A tryptophan on a short helix is the most distinctive residue of this site, with a glutamate and an arginine close by and a proline-containing loop just beyond. The target is a YbjN domain-containing protein from Paracoccaceae, and the binder is a nanobody (VHH). All structures and changes in binding described here come from computer prediction, not from laboratory measurement.

Target sequence: MPAVCAVLAGAAACSGVPAGFERPEQPVPTPEGYVDASDPQPISEIAWRYGPAPWRTDAMGDPRIEAEMAGIPYAIEFYGCDQGQGCTDLRFVTRADLRDSDDPDKPASRQARVWQANRWNLERRFGKVSAGEEPGELILEMNATLAGGVTRQNLDAWFDWWRVALTEFQDFTAR

Starting nanobody: EVQLVESGGGVVQPGGSLRLSCVASRITVSSNVMAWYRQTPGNQRDWLATITTDGTTSYADSVKGRFTVSRDNAKNTVYLQMNSLRPEDTALYYCRDGDDDYWGQGTLVTVSS

Predicted complex (target, then binder):
């Protein structure tokens, strides 16, 4: 009976106690001294080392950090959440507007954006570029799972790689 | 109610120095991310420096090497030491509690010959 409540909510389980001998599985808590994505506050504090990084709840109820590095805006989105809580993964993301090479008043074509995205992806280990759905849009993203907890030093390394990717992306999208 | 009170602004010649202070009440500066911003007329407030709860500091490129953020936990005060001041540093300077989005009233710094 309690398991029926959890089917549509992914890994979440109802509070009912099943009849029988076996206990319901419990998620393994993040070890003390480690960071996970379940609380946006420590993530935001690390991001503040690189520039302003206040966080809020987005329209879907999930945490979102709106930040900058070297004056370049980006966001950290939280994924693997259960109704805005217990999130496990971070998505660093920024967007650029690529102009047509012959006419800066026009957005770059989809073909040109796909070509540029593939060129980025062939040349770089951190950060994935995609042609977005909006005219001219290129999206740089980097995804990190914090499931099970990570050290703060490990998370600093993700932020350092994001800083490199973000600044190279700005140069890459400049003509 | 949380209050952040900036002081130490004034008029200084180019190349000069000033130290700004931000005295906090109803929050503890060592338990919050604290930041300095500045604003010129007609523009948004620009981030300058942050001191995090563990004491790590960071700076915008425009002030790195010239400005230093620090705090005195016993006085519940955050400082901004500004050296090698330039005319473009002329602005209203604000202290911010980055965790709870509280701002001070600002203190004016004018750098002019």
């Amino acid at each position: 009976m309690p398991a029926v409540c959890a089917v549509l909510a992914g890994a979440a389980a109802c509070s009912g106690v099943p009849a029988g001998f076996e206990r319901p599985e419990q998620p393994v808590p993040t070890p003390e001294g480690y960071v996970d994505a379940s609380d946006p506050q420590p993530i935001s504090e690390i991001a503040w080392r690189y520039g302003p990084a206040p966080w809020r709840t987005d329209a879907m109820g999930d945490p979102r950090i709106e930040a900058e590095m070297a004056g370049i805006p980006y966001a950290i989105e939280f994924y693997g959440c259960d109704q805005g809580q217990g999130c496990t993964d971070l998505r660093f993301v920024t967007r650029a507007d690529l102009r047509d090479s012959d006419d800066p008043d026009k957005p770059a074509s989809r073909q040109a954006r796909v070509w540029q995205a593939n060129r980025w992806n062939l040349e770089r280990r951190f950060g994935k570029v995609s042609a977005g759905e909006e005219p001219g849009e290129l999206i740089l993203e980097m995804n990190a799972t914090l499931a099970g907890g990570v050290t703060r030093q490990n998370l600093d390394a993700w932020f350092d790689w994001w800083r490199v990717a973000l600044t190279e992306f700005q140069d890459f999208t400049a003509r | 109610e949380v209050q952040l009170v900036e002081s130490g602004g004034g008029v200084v010649q180019p190349g000069g120095s000033l130290r700004l202070s931000c005295v906090a009440s109803r929050i503890t500066v060592s338990s919050n991310v604290m930041a300095w911003y500045r604003q010129t007329p007609g523009n948004q407030r620009d981030w300058l420096a942050t001191i995090t709860t563990d004491g790590t500091t960071s700076y915008a490129d425009s002030v790195k090497g010239r400005f230093t953020v620090s705090r005195d936990n016993a006085k519940n005060t955050v400082y901004l030491q500004m050296n090698s001041l330039r005319p473009e540093d002329t602005a209203l300077y604000y202290c911010r509690d980055g965790d709870d989005d509280y701002w001070g009233q600002g203190t004016l710094v004018t750098v002019s010959s």

Residues are numbered sequentially along each chain, without an antibody numbering scheme. In the starting model, the binder's Val33, Ala35, Thr50 and Arg96 pack against target Trp48. Binder Thr53 hydrogen-bonds to target Glu45, binder Asp54 forms a salt bridge with target Arg49, and framework Trp47 of the binder rests on target Gly51 and Pro52. Each design mutates the best sequence so far, called the reference.

## Design 1: an aspartate in CDR2

Variant D54L is predicted to be strongly affinity-lowering. Binder Asp54 pairs with the positive charge of target Arg49, whereas the leucine variant has no reliable binding pose. Leucine is similar in size but uncharged, so the missing salt bridge is a likely cause. The starting design remains the reference.

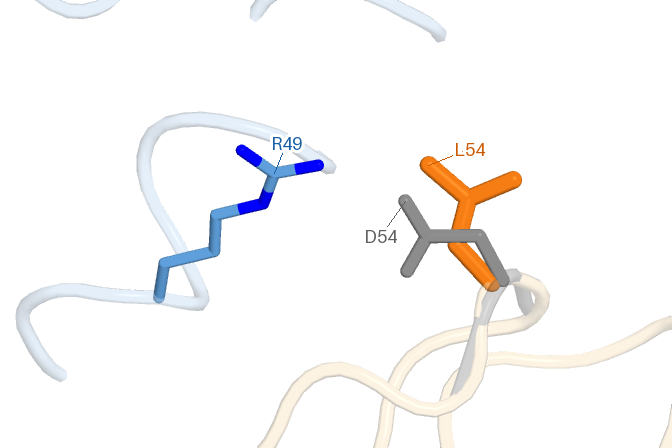
D54L beside target Arg49, overlaid on the earlier pose, with the old side chain in gray, the new one in orange and target residues in blue. Here and below, any dashes link polar atoms that lie close in one sampled model; some don't hold up in repeat predictions, and the text doesn't count them.

## Design 2: CDR2 and CDR3 together

Following D54G/G98R, predicted affinity falls far below that of the reference, and the model cannot place the binder with confidence. Glycine again removes the charge facing target Arg49. Meanwhile, binder Gly98, which only grazes target Trp48, becomes a long, charged residue. Either mutation could be responsible, and neither is kept.

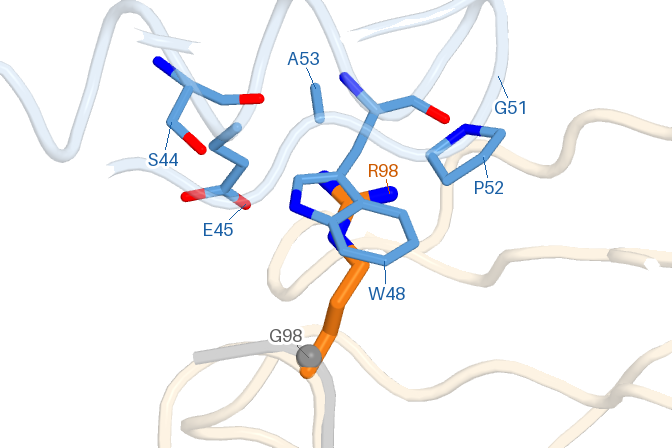
G98R overlaid on the earlier pose, near target Glu45, Trp48 and Pro52.

## Design 3: beside the tryptophan

The V33P/T50R variant, modelled with the target, appears to be a much weaker binder. Binder Val33 packs against target Glu45 and Trp48, and binder Thr50 also lies against Trp48, but the variant finds no dependable pose. Proline may distort the backbone, and arginine may crowd the ring. Both are dropped.

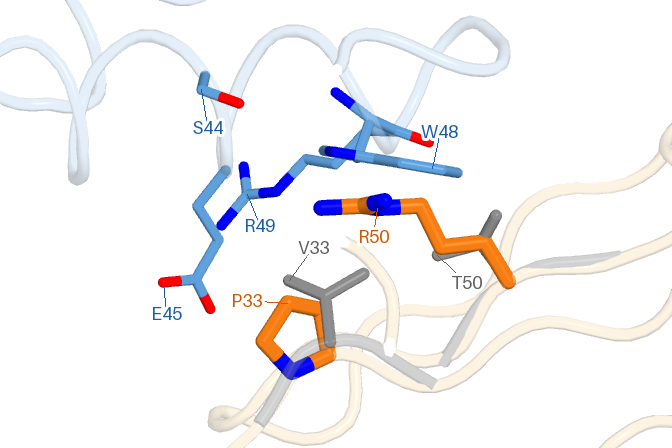
V33P/T50R overlaid on the earlier pose, with target Glu45, Trp48 and Arg49.

## Design 4: two aspartates in CDR3

D99L/D100E yields a binder predicted to grip the target more firmly than the reference. Binder Asp99 gives up a hydrogen bond to target Gln41, and its replacement, leucine, packs against target Glu45. Binder Asp100 has no stable contact, while the longer glutamate just reaches Gln41.

Swapping a negative charge for a nonpolar side chain next to Glu45 plausibly relieves repulsion, although the pair's effects cannot be separated. The gain comes despite looser CDR2 contacts: binder Thr52 no longer packs on target Glu45, and binder Ser58 lets go of target Arg49. This design becomes the reference.

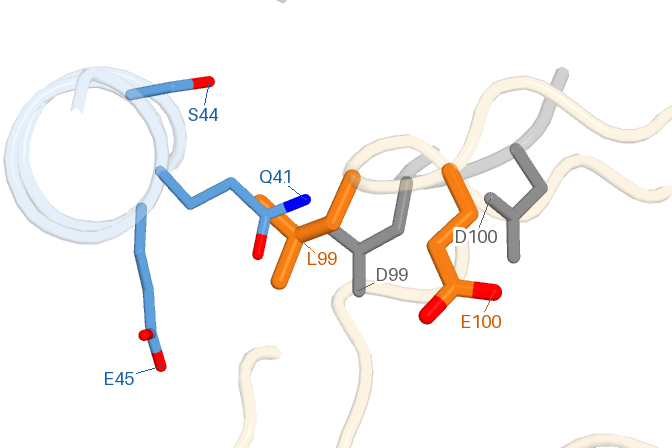
D99L/D100E with target Gln41, Ser44 and Glu45.

## Design 5: a valine in CDR1

Variant V33I is classed by the prediction as strongly affinity-lowering. Like valine, the binder's isoleucine packs against target Glu45 and Trp48, but binder Leu99 loses its contact with Glu45. A single extra carbon apparently disturbs a close fit, which shows why a mutation's neighbours need checking too. Val33 stays.

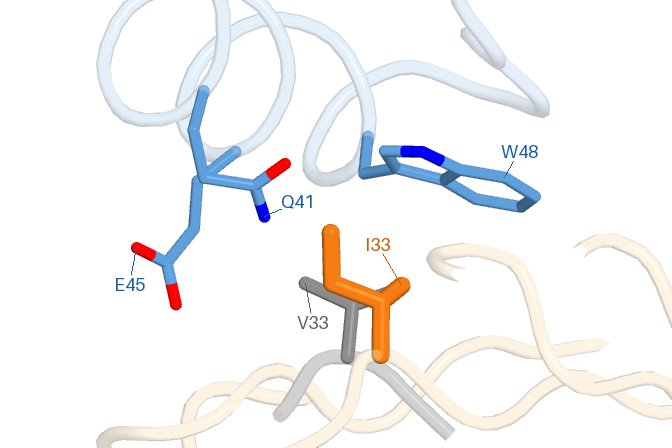
V33I with target Gln41, Glu45 and Trp48.

## Design 6: CDR1 and CDR3 together

With V33M/G98Y, computed affinity drops sharply relative to the reference, and no trustworthy pose emerges. Binder Val33 sits against target Glu45 and Trp48, and binder Gly98 now skims target Trp48 and Pro54. Both replacements add bulk around the same ring, so crowding is a reasonable inference. Neither is retained.

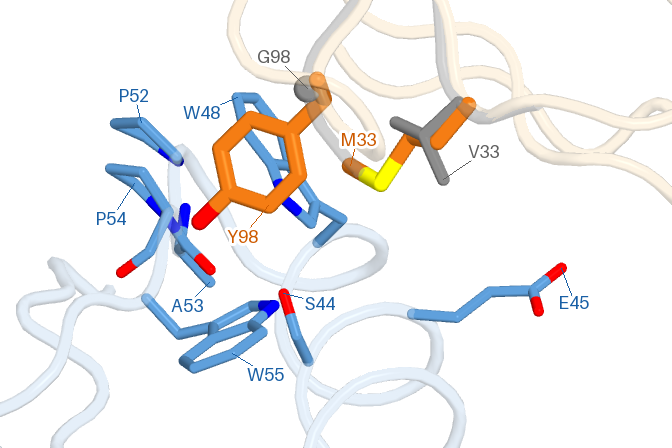
V33M/G98Y overlaid on the earlier pose, near target Glu45, Trp48 and Pro54.

## Design 7: two threonines in CDR2

In the model, the T50A/T52D variant looks like a far weaker binder, with an uncertain placement. Alanine shortens the binder side chain that covers target Trp48. Binder Thr52 lightly touches target Glu45 and Arg49, so an aspartate there could be repelled by the former even if attracted to the latter. The reference is unchanged.

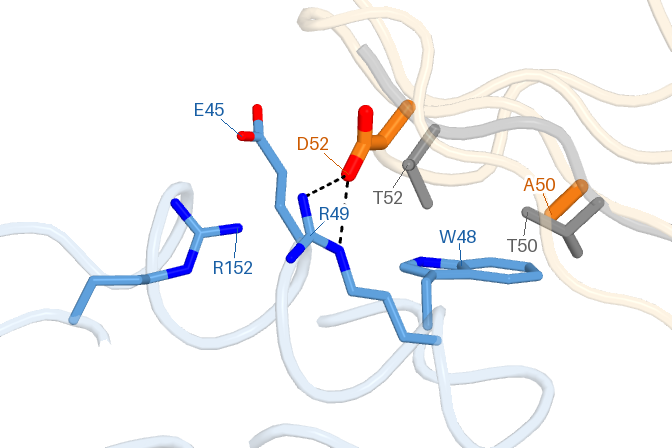
T50A/T52D with target Glu45, Trp48 and Arg49.

## Design 8: positions 52 and 53

T52N/T53E gives a binder expected to hold the target much less firmly, and its pose is unresolved. Binder Thr52 makes only glancing contacts, but Thr53 packs against target Glu45 and hydrogen-bonds to it through both backbone and side chain. Glutamate would replace that hydroxyl donor with a like charge, a plausible problem, though the asparagine may also contribute. Both are discarded.

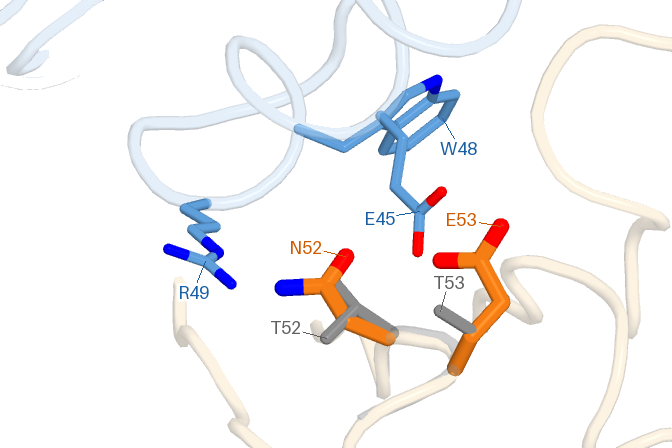
T52N/T53E overlaid on the earlier pose, with target Glu45, Trp48 and Arg49.

## Design 9: position 56

Variant T56S is predicted to be affinity-preserving. Binder Thr56 only brushes target Arg49 in this reference, and serine does the same. The methyl group seems to contribute little here. With no clear gain, threonine stays.

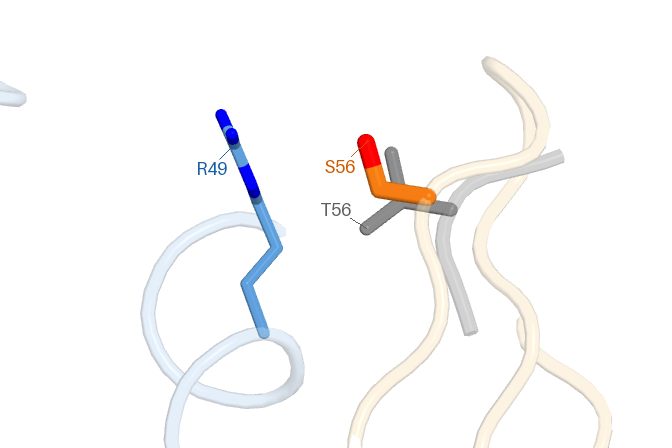
T56S beside target Arg49.

## Design 10: a glycine in CDR3

Predicted affinity after G98A decreases greatly against the reference. Where binder Gly98 skims target Trp48 and Pro54, alanine packs directly on Trp48. However, binder Ala35 loses its packing on that ring, and binder Arg96 loses a contact with target Pro54. The added methyl may wedge the surfaces apart, or the loop may need glycine's backbone freedom. Gly98 is kept.

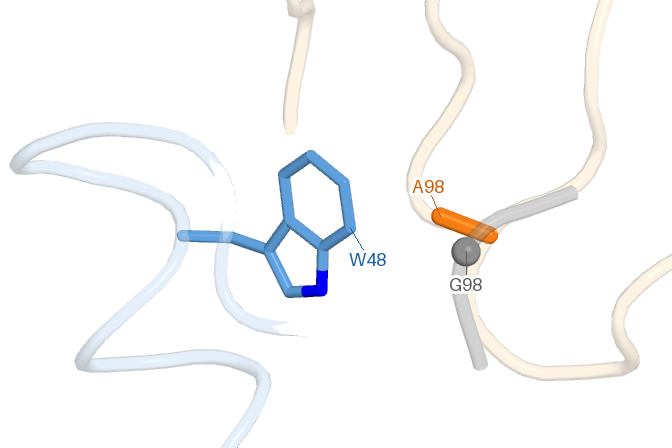
G98A beside target Trp48.

## Design 11: position 101

The modelled D101S variant is seemingly a weaker binder. Neither aspartate nor serine at this binder position touches the target steadily, yet binder Leu99 comes away from target Glu45. Direct contacts do not explain this; Asp101 may help to shape CDR3. The mutation is dropped.

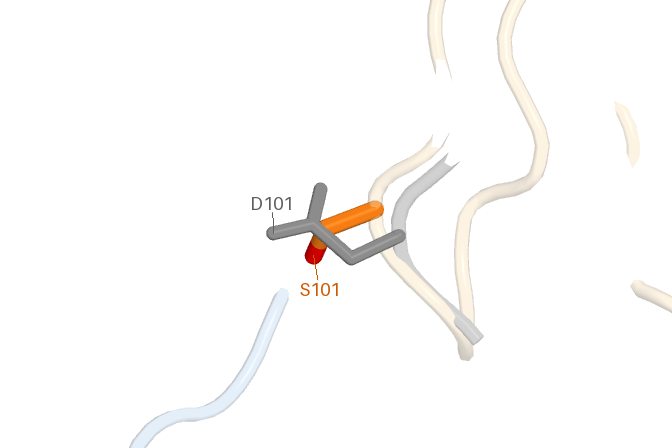
D101S, with no target residue close enough to be drawn.

## Design 12: position 98 again

G98L produces a binder predicted to grip far less firmly than the reference. The light contact of binder Gly98 with target Trp48 and Pro54 gives way to a model with no convincing pose. Together with the alanine result, this suggests that the position accommodates a side chain poorly, even a nonpolar one. Glycine remains.

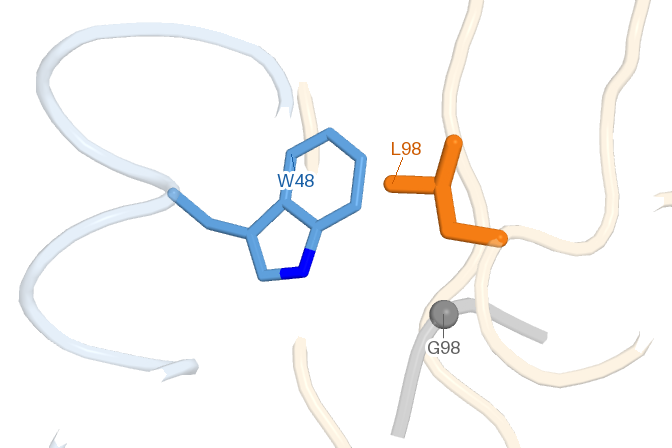
G98L beside target Trp48.

## Design 13: two hydroxyl residues in CDR2

Variant T53S/S58A is computed to be affinity-enhancing. Binder Ser53 preserves threonine's backbone and side-chain hydrogen bonds to target Glu45 while giving up the packing, so the hydroxyl seems more important than the methyl. At binder position 58, serine's hydrogen bond to the backbone of target Trp48 is exchanged for alanine packing against target Arg49. Neither mutation is tested alone, so they share the credit and enter the reference together.

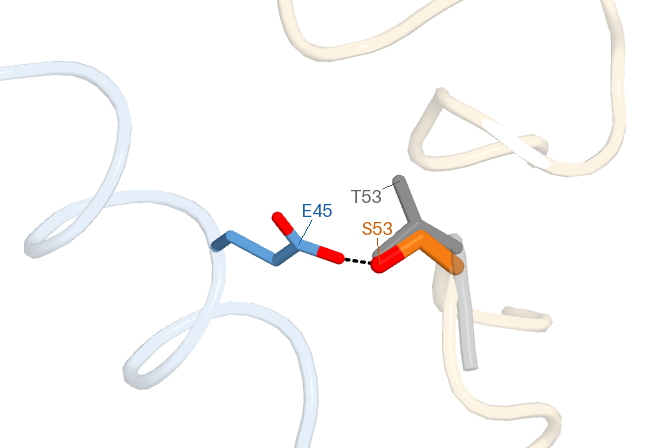
T53S beside target Glu45.

## Design 14: positions 56 and 98

Following T56L/G98A, predicted affinity decreases steeply, and the complex has no reliable arrangement. Binder Thr56 packs against target Arg49 in the current reference, and leucine removes its hydroxyl while adding bulk. Binder Gly98 still grazes target Trp48. Since G98A alone is already very unfavorable in design 10, little can be concluded about Leu56. Neither is carried forward.

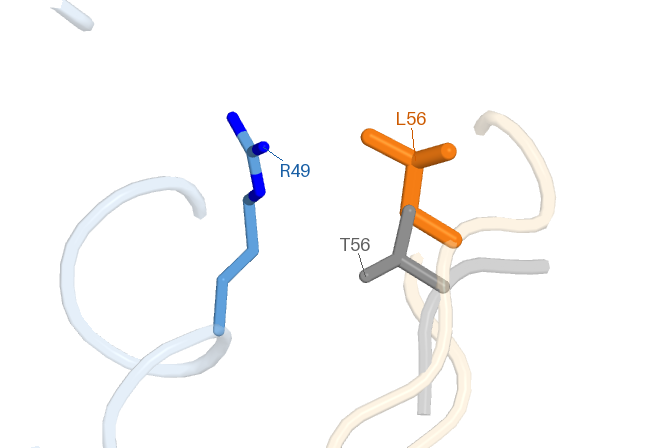
T56L beside target Arg49.

## Design 15: positions 33 and 98

Modelled in complex, the V33F/G98V variant appears to bind much more weakly, with no settled pose. Binder Val33, against target Glu45 and Trp48, and binder Gly98, at the edge of Trp48, both grow larger. The result fits the limited space inferred from the single mutations at these positions. The reference stands.

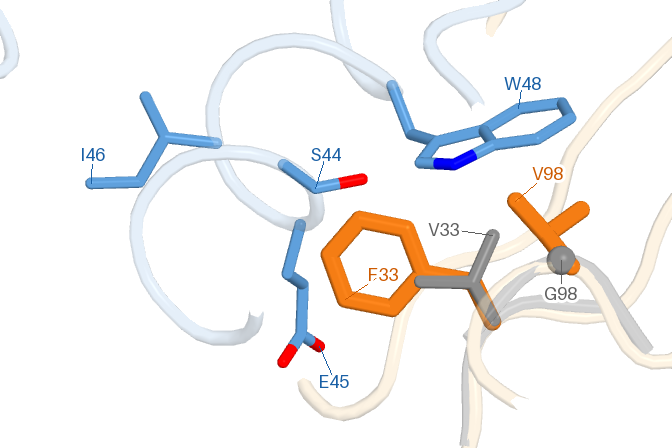
V33F/G98V overlaid on the earlier pose, with target Ser44, Glu45, Ile46 and Trp48.

## Design 16: position 50

T50N yields a binder expected to grip the target more firmly than the reference. Binder Thr50 simply packs against target Trp48, while asparagine keeps that packing and adds a hydrogen bond to the tryptophan's backbone. Binder Thr52 also gains packing against target Arg49. The amide seems to reach a polar partner with little extra bulk, and the mutation is adopted.

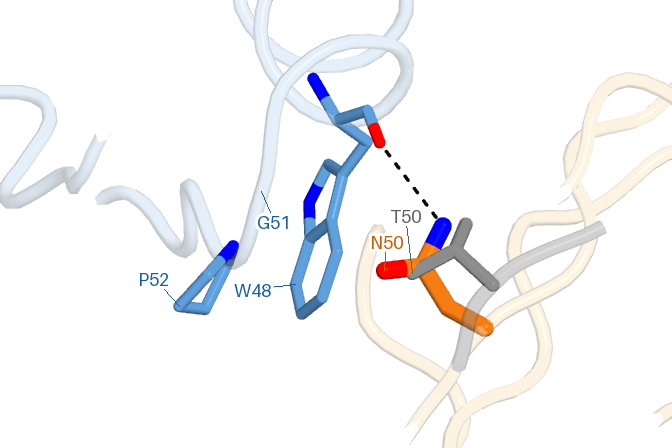
T50N with target Trp48, Gly51 and Pro52.

## What this target wants

The best design overall is design 16, which carries T50N/T53S/S58A/D99L/D100E. It is predicted to bind far better than the starting nanobody, and its interface is modelled with confidence.

Final nanobody: EVQLVESGGGVVQPGGSLRLSCVASRITVSSNVMAWYRQTPGNQRDWLANITSDGTTAYADSVKGRFTVSRDNAKNTVYLQMNSLRPEDTALYYCRDGLEDYWGQGTLVTVSS

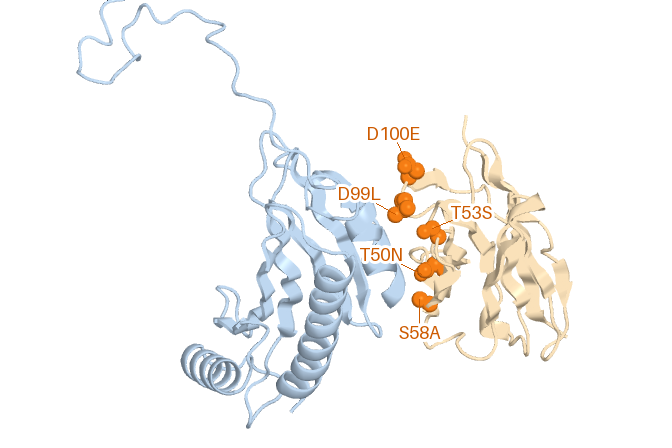
The final complex, with the target in pale blue, the binder in pale orange and the side chains that differ from the start as orange spheres.

The predictions favor a close fit of small residues around target Trp48: binder Val33 and Ala35 for packing, Gly98 with no side chain, and Asn50 to combine packing with a backbone hydrogen bond. Next to this core, binder Trp47 covers target Gly51 and Pro52, and binder Arg96 rests on target Pro54.

At target Glu45, they favor a small hydroxyl donor at binder position 53 and nonpolar Leu99, which also packs on target Ser44. Binder Glu100 hydrogen-bonds to target Gln41 in the final model. Target Arg49 is best matched by the negative charge of binder Asp54, supported by Thr52 and Thr56.

The predictions argue against enlarging binder positions 33 or 98, removing the charge at 54, or replacing Asp101 with serine despite its lack of direct contact. Less certainly, since the evidence comes from paired mutations, they also disfavor acidic binder side chains facing target Glu45.